Side-chain recognition between a minibinder and a SUI1 homolog

The target was the protein translation factor SUI1 homolog from Saliceae.

Target sequence: MSEFDNAIPTAFDPFAEANAEDSGAGTKDYVHVRVQQRNGRKSLTTVQGLKKDYSYNKILKDLKKEFCCNGTVVQDPELGQVIQLQGDQRKNVSSFLVQAGIVKKENIKIHGF

Starting binder sequence: DPEEERDLELAKRVAEENGLEILNDGLFYWDEEDDEYVLVVYSRDKNGRYFYIWVVDGEVEIQPR

This is the structural model for those sequences.
Amino acid sequence: MSEFDNAIPTAFDPFAEANAEDSGAGTKDYVHVRVQQRNGRKSLTTVQGLKKDYSYNKILKDLKKEFCCNGTVVQDPELGQVIQLQGDQRKNVSSFLVQAGIVKKENIKIHGF
Amino acid sequence: DPEEERDLELAKRVAEENGLEILNDGLFYWDEEDDEYVLVVYSRDKNGRYFYIWVVDGEVEIQPR
Repeated sequence: MSEFDNAIPTAFDPFAEANAEDSGAGTKDYVHVRVQQRNGRKSLTTVQGLKKDYSYNKILKDLKKEFCCNGTVVQDPELGQVIQLQGDQRKNVSSFLVQAGIVKKENIKIHGF
Repeated sequence: DPEEERDLELAKRVAEENGLEILNDGLFYWDEEDDEYVLVVYSRDKNGRYFYIWVVDGEVEIQPR
């Protein structure tokens, strides 16, 4: 059985693709952890999809302290609040969120390299 | 602080020149590996496409999200 061979060569926007997956997943609230790199040297880690009941600023403060990096919360018109962290923090953030009980391991999707 | 304000002003100017709306004040830090300041600003064009605006050592680069 061909599983979704309706692949259309479209835009290369990782956020758009991840949002489509989240919508296609139906009822689950996934947290998406991504990295963006400028010229392979500067990295930016983003965290999208945390429950709105959490204080994003408190989570950000704890992440900055724990991993000694700068970060900010972005108010995205489409995605809502997104945490941005300096560097490639994919592994660090994922471990922190699971250990703190903020997100279950099976509900985190890690994207990028 | 003065370096952050300078870099943000550069990002705003380049965004205006390229038809981009700036969405935040950016993430600013010192890159210890390359000994330079980095600012990353989030932006959007009129067609709804998102871009990062990077300012590194006074050089501005626009990167599709």

All structures and effects on binding described here were computed, and none was measured.

The first variant carried L27->Y. In the parent, at this stage the starting design, binder L27 lay on the first strand against target N70, G71, L85 and Q86. The variant's predicted engagement with the target faded sharply. No reliable bound arrangement emerged, and a plausible inference is that the site suited leucine's shape better than a long, flat phenol ring.

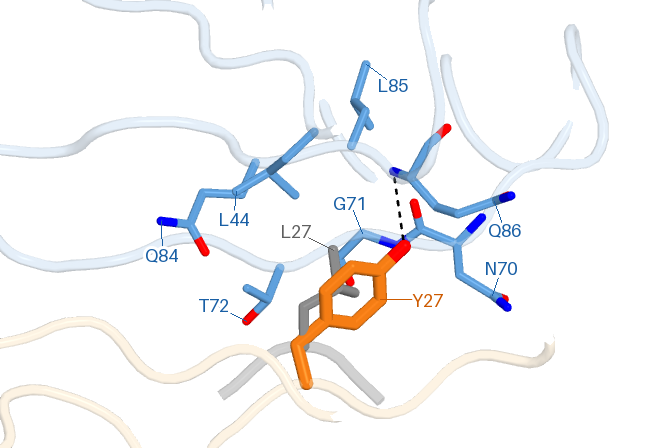
The L27->Y edit near target N70, G71, L85 and Q86, with the old side chain in gray, the new one in orange and target residues in blue. Only one of the repeated predictions is pictured each time, with dashes for its possible hydrogen bonds; the text follows the consensus of the predictions, so the two can differ.

Y52->R replaced a tyrosine on the binder's third strand that rested against target Q36 and L44. Predicted binding was much lower, and the model could not place the variant with confidence. Arginine probably made a poor substitute for a broad ring, bringing a charge next to the nonpolar side chain of L44.

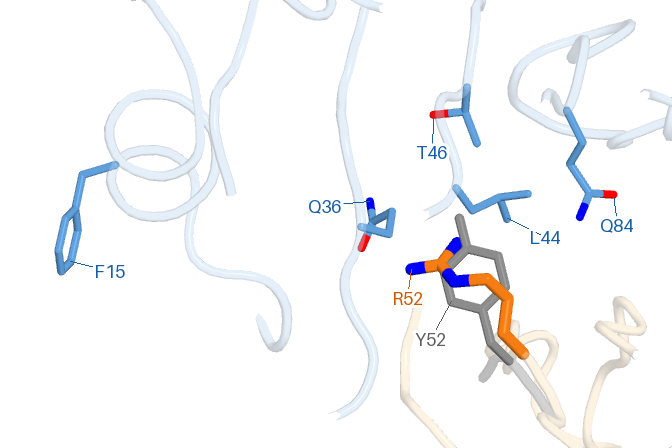
The Y52->R edit with target F15, Q36, L44, T46 and Q84.

R65->M changed the binder's C-terminal residue, which formed salt bridges with target D13 and D76 and leaned on F15. The edit was predicted to hinder binding severely. Methionine touched target P14 instead, and other contacts shifted: binder L23 and N24 gained partners, while L27, W54 and V56 each lost one. Nonpolar contact apparently could not replace the arginine's polar interactions.

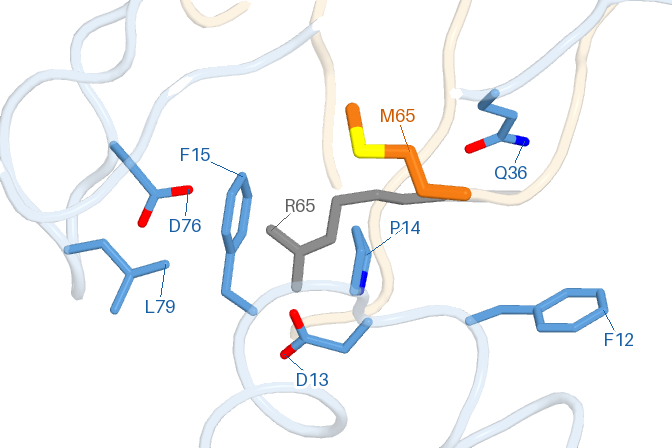
The R65->M edit with target D13, P14, F15 and D76.

The next variant combined N24->D and V38->S. Binder N24, in a loop, only grazed target T72, V74 and Q84, while V38, on the second strand, lay against target K42. With these edits, the binder was predicted to rank far below the parent. Its position on the target was uncertain, and the new negative charge, the loss of valine or both could have been responsible.

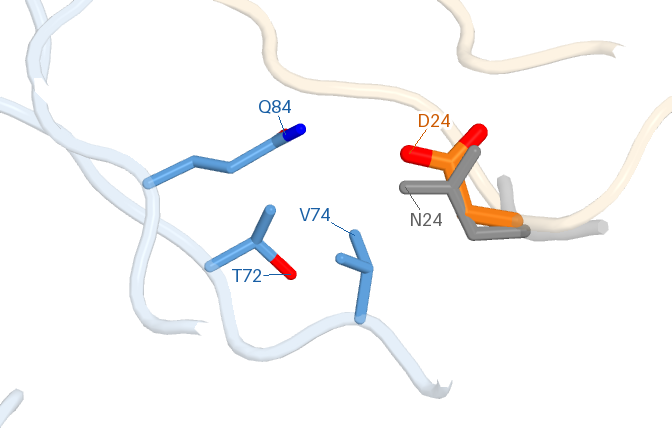
The N24->D edit with target T72, V74 and Q84.

V40->Q altered another second-strand valine of the binder, this one in contact with target L44. In the computational screen, the edit weakened binding greatly and left no dependable model of the complex. Valine favors strands and offers leucine a compact nonpolar surface, and a longer, polar glutamine probably served less well on both counts.

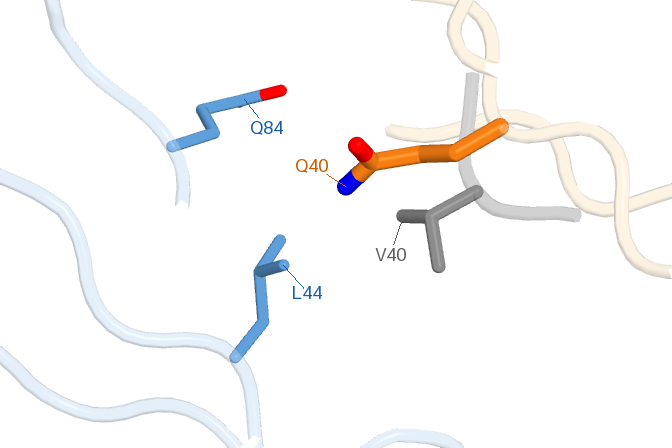
The V40->Q edit with target L44 and Q84.

Y52->F removed only the hydroxyl from the binder ring lying against target Q36 and L44. In the predictions, the variant looked like a worse binder than the parent. Phenylalanine kept both contacts and binder N24 gained a hydrogen bond to target Q84, but binder Q63 no longer rested on Q36 and R65 lost its salt bridge to target D76. The milder penalty than with arginine suggests that the ring supplied much of tyrosine's value, although no direct contact explained the hydroxyl's share.

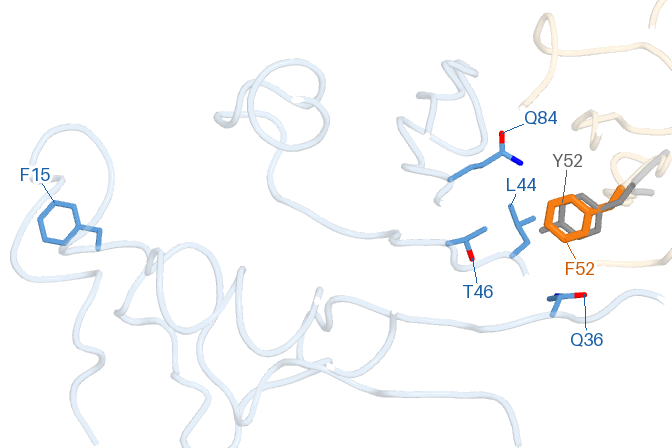
The Y52->F edit with target F15, Q36, L44, T46 and Q84.

E61->F replaced a glutamate on the binder's fourth strand that lay along target R38, formed a salt bridge with it and hydrogen-bonded to N39. The variant's modelled engagement fell steeply. Phenylalanine still touched R38 but could make neither polar interaction, and binder L27 lost contact with target L85. A ring can stack against arginine, yet here the opposite charge seemed to be worth more.

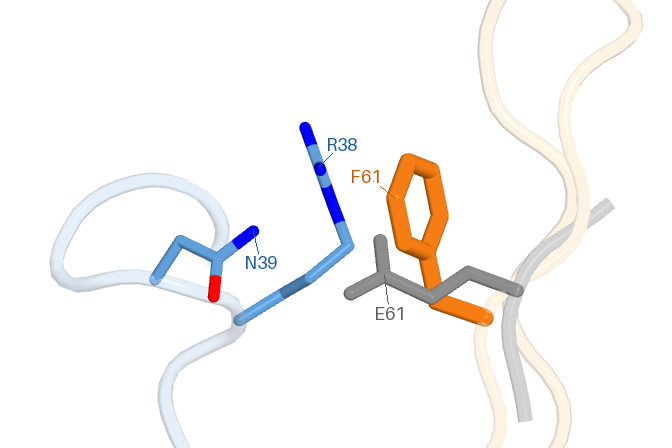
The E61->F edit with target R38 and N39.

R65->Q put a neutral, polar residue in place of the binder arginine that reached target D13, F15 and D76. Computed binding was far lower. Glutamine merely brushed target Q36, and binder Y42 lost its hydrogen bond to D76, despite new contacts elsewhere for N24 and Y42. Since methionine had also fared badly, neither length nor polarity alone appeared able to stand in for arginine.

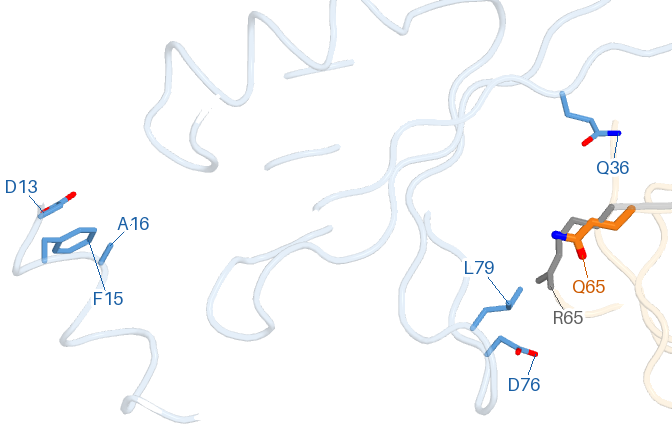
The R65->Q edit with target D13, F15, Q36 and D76.

L27->H set an imidazole where the binder's leucine met target N70, G71, L85 and Q86. The edit was predicted to be a major hindrance to binding, and no trustworthy complex was obtained. Histidine is smaller than tyrosine but likewise flat and partly polar, so excess size was probably not the whole difficulty at this position.

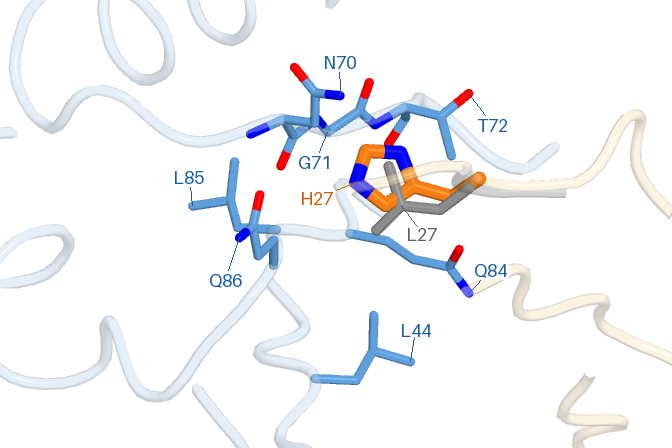
The L27->H edit with target N70, G71, L85 and Q86, the variant laid onto the parent's pose.

L27->M exchanged the same leucine, with the same target neighbors, for a nonpolar residue of similar volume. The model ranked this binder far below the parent and found no convincing placement for it. Hydrophobicity alone therefore seemed insufficient. Leucine's branched shape may have mattered, whether for fitting the target or for supporting the binder's own strand.

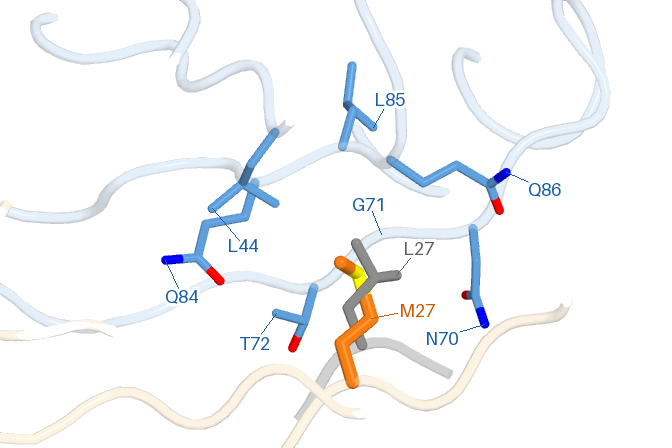
The L27->M edit with target N70, G71, L85 and Q86.

V38->A trimmed the binder valine that lay against target K42. The screen predicted a large weakening of binding, with no well-defined complex. Lysine has a hydrocarbon stem beneath its charged tip, and valine probably covered that stem while also favoring the strand conformation. This result showed that losing the valine could by itself account for a drop like the one seen with N24->D and V38->S.

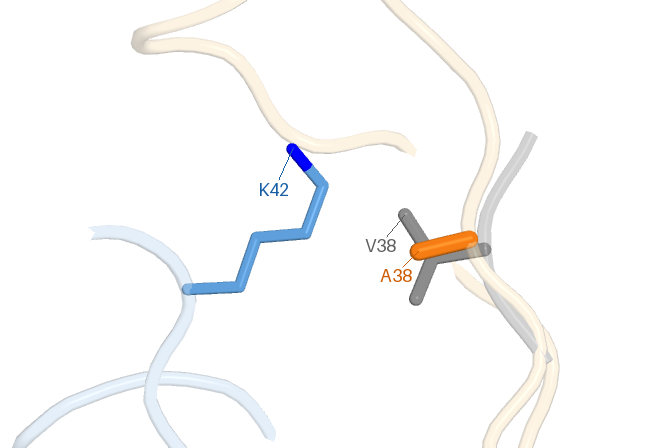
The V38->A edit with target K42.

E33->R and Y42->M were tested together. Binder E33, in a loop, had no consistent contact with the target, whereas Y42 rested on target V74 and D76 and hydrogen-bonded to D76. The variant looked like a better binder in the predictions, and it became the parent, carrying both edits forward. R33 hydrogen-bonded to the backbone of target R41, although this brought like charges close, and M42 only skimmed target V74, L79 and Q84.

The surrounding contacts also rearranged. Binder R44 formed a salt bridge with target D76, Y50 met L79, and N24 settled against V74. Binder F28 lost its backbone hydrogen bond to target N70, L27 left L85, and E61 no longer lay flat against R38. The new backbone bond or the release of D76 to another partner may have helped, but neither edit was tested alone.

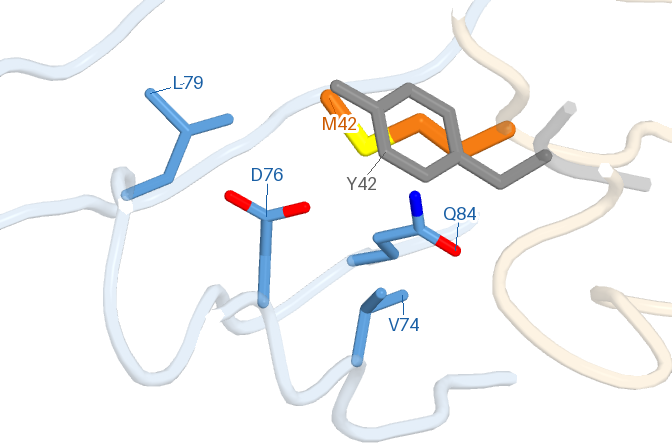
The Y42->M edit with target V74, D76, L79 and Q84.

The next variant paired D34->Q with V38->E. Binder D34 formed salt bridges from its loop to target R41 and K42, and V38 lay against K42. Predicted engagement dropped drastically, and the binding mode was unresolved. Glutamate might have been expected to pair with the lysine, but it evidently did not make up for the loss of both aspartate and valine. The cost of D34->Q itself remained unknown.

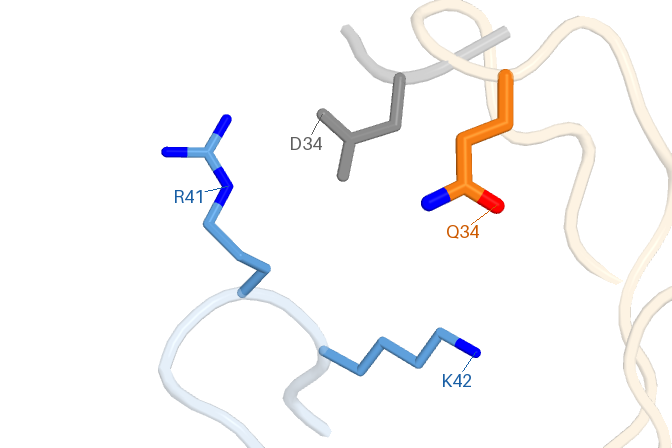
The D34->Q edit with target R41 and K42.

R65->N altered the binder's terminal arginine, which in the new parent hydrogen-bonded to target Q48 and sat near the like charge of target R34. Binding was computed to be lower. Asparagine made only glancing contact with target Q36, and binder Q63 stopped resting on that residue, although N24 gained a hydrogen bond to target Q84. Any relief from repulsion was apparently outweighed by the loss of arginine's reach and hydrogen bonding.

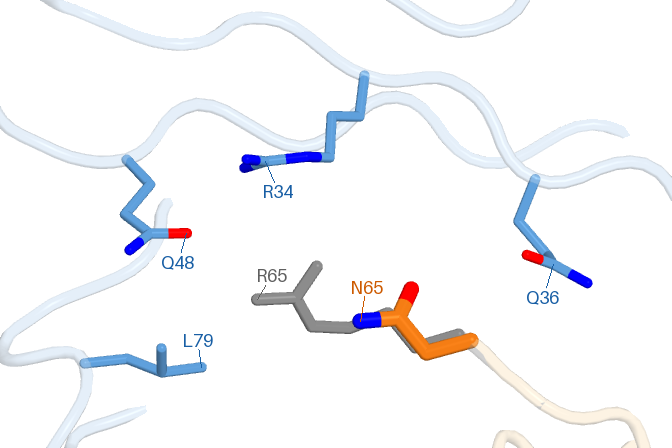
The R65->N edit with target R34, Q36, Q48 and L79.

L27->S and Y29->K changed two first-strand residues of the binder. L27 touched target N70, G71 and Q86, and Y29 lay against N70 and Q86. Together the edits were predicted to hinder binding strongly, and the variant could not be positioned reliably. Two broad contact surfaces had given way to polar side chains. The earlier sensitivity of L27 offered a likely explanation, leaving the part played by Y29->K open.

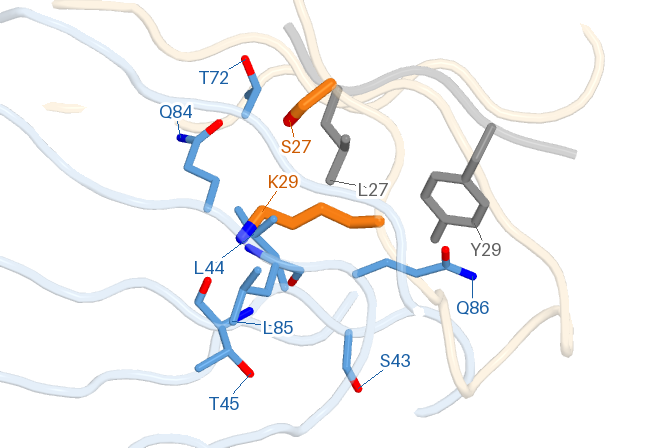
The L27->S and Y29->K edits with target T72, Q84, L85 and Q86, the variant laid onto the parent's pose.

R44->Q was combined with P64->R. Binder R44 formed a salt bridge with target D76, and binder P64 hydrogen-bonded through its backbone to target Q36. The variant was predicted to rank below the parent. R64 preserved the backbone bond, but Q44 had no persistent target partner. Binder Y50 also left D76 for P77, and L27 lost Q86, while M42 moved against D76 and L23 against P77. Weaker polar pairing with D76 is a reasonable explanation, though removing the rigid proline may also have contributed.

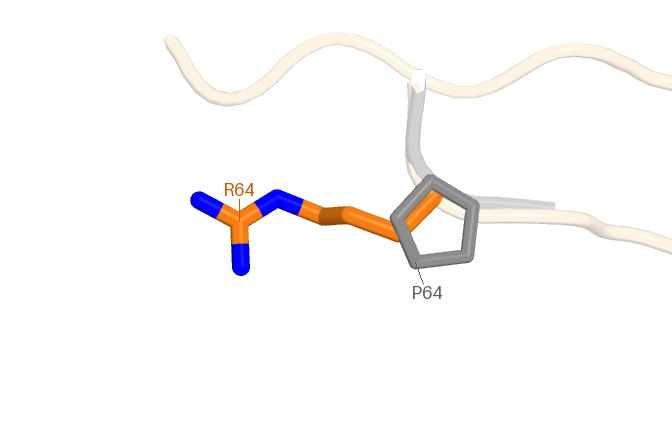
The P64->R edit, with no target residue close enough to be drawn.

R65->F placed an aromatic ring at the binder's terminus, where arginine bonded to target Q48 and approached R34. In the calculations, the edit weakened binding substantially. F65 made a backbone hydrogen bond to target Q36, but binder Q63 lost its own hydrogen bond to Q36, and D34 lost its salt bridge to target R41. Every substitute for R65 had fared worse, which suggests a preference for a long, cationic hydrogen-bond donor. Because arginine's partners differed between parents, no single pairing explained that preference.

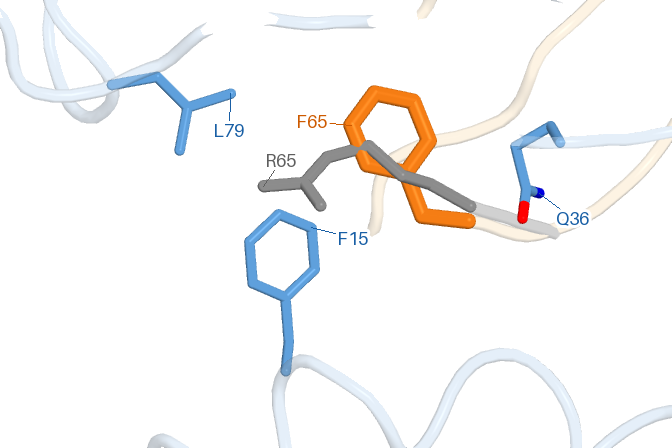
The R65->F edit with target F15, Q36 and L79, the parent binder laid onto the variant's pose.

L23->M and L27->A came together in the next variant. Binder L23, in a loop, lightly touched target V74, Q75 and D76, while L27 met N70, G71 and Q86. The variant looked like a far worse binder in the model, which settled on no credible complex. Alanine probably left the leucine's site underfilled, consistent with the other edits at position 27, but the effect of L23->M could not be separated.

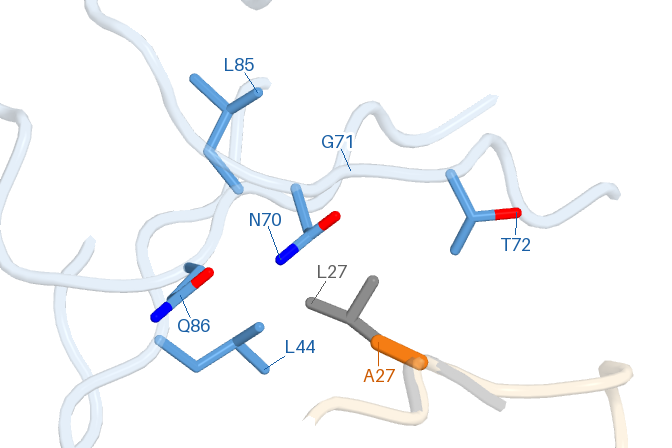
The L27->A edit with target N70, G71, L85 and Q86, the variant laid onto the parent's pose.

Y50->R replaced a third-strand tyrosine of the binder that hydrogen-bonded to target D76 and lay against D76 and L79. The variant's predicted engagement intensified, and the edit was kept. R50 formed salt bridges with target D76 and E78, while binder R44 switched from D76 to E78. Binder L23 also gained contact with target P77, and L27 with T72. The likely reason was charge complementarity on an acidic loop. The same substitution had been costly at binder position 52, where the partners were the uncharged Q36 and L44.

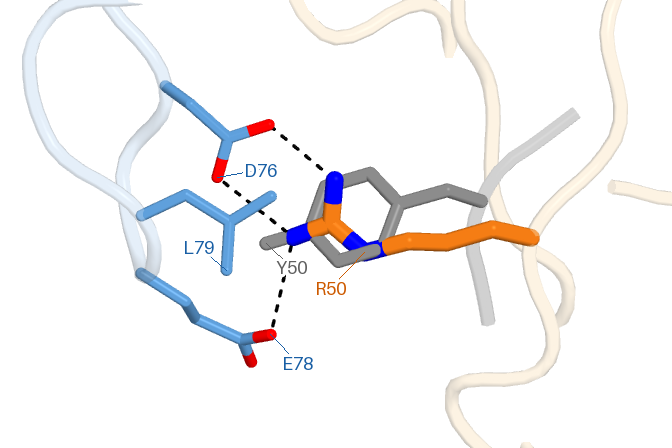
The Y50->R edit with target D76, E78 and L79.

This variant was the best design overall. It differed from the start by E33->R, Y42->M and Y50->R, was predicted to bind far better, and had a confidently modelled interface.

Final binder sequence: DPEEERDLELAKRVAEENGLEILNDGLFYWDERDDEYVLVVMSRDKNGRRFYIWVVDGEVEIQPR

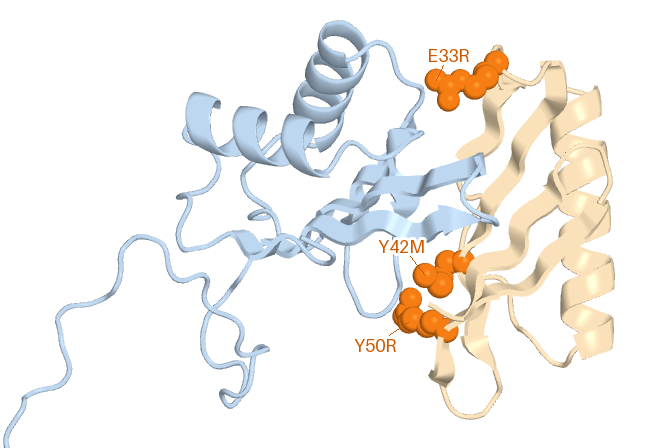
The whole final complex, with the target in pale blue, the binder in pale orange and the side chains that differ from the start as orange spheres.

The predictions favored a binder that laid nonpolar strand residues across the target and matched the charged patches around them. The central contacts came from leucine at binder position 27 against target G71, T72 and Q86, valine at 38 against K42, valine at 40 against L44, and tyrosine at 52 against Q36 and L44. Binder Y29, W54 and V56 extended this surface, and Q63 and the P64 backbone hydrogen-bonded to target Q36, although their individual contributions were not isolated.

Around that center, the favored design presented acidic side chains at binder positions 31, 34 and 36 to the target's R41 and K42 patch, and glutamate at 61 to R38. It presented arginines at 44 and 50 to the acidic loop bearing target D76 and E78, and kept arginine at 65, bonded to target Q48. Binder R33 and M42 were favored only as a pair, and neither held a firm target contact in the final model.

The predictions argued against shrinking the central side chains, making them more polar or giving up established charge pairs. Even the conservative edits L27->M and Y52->F were unfavorable. The clearest single gain came where an arginine was placed within reach of the target's acidic loop.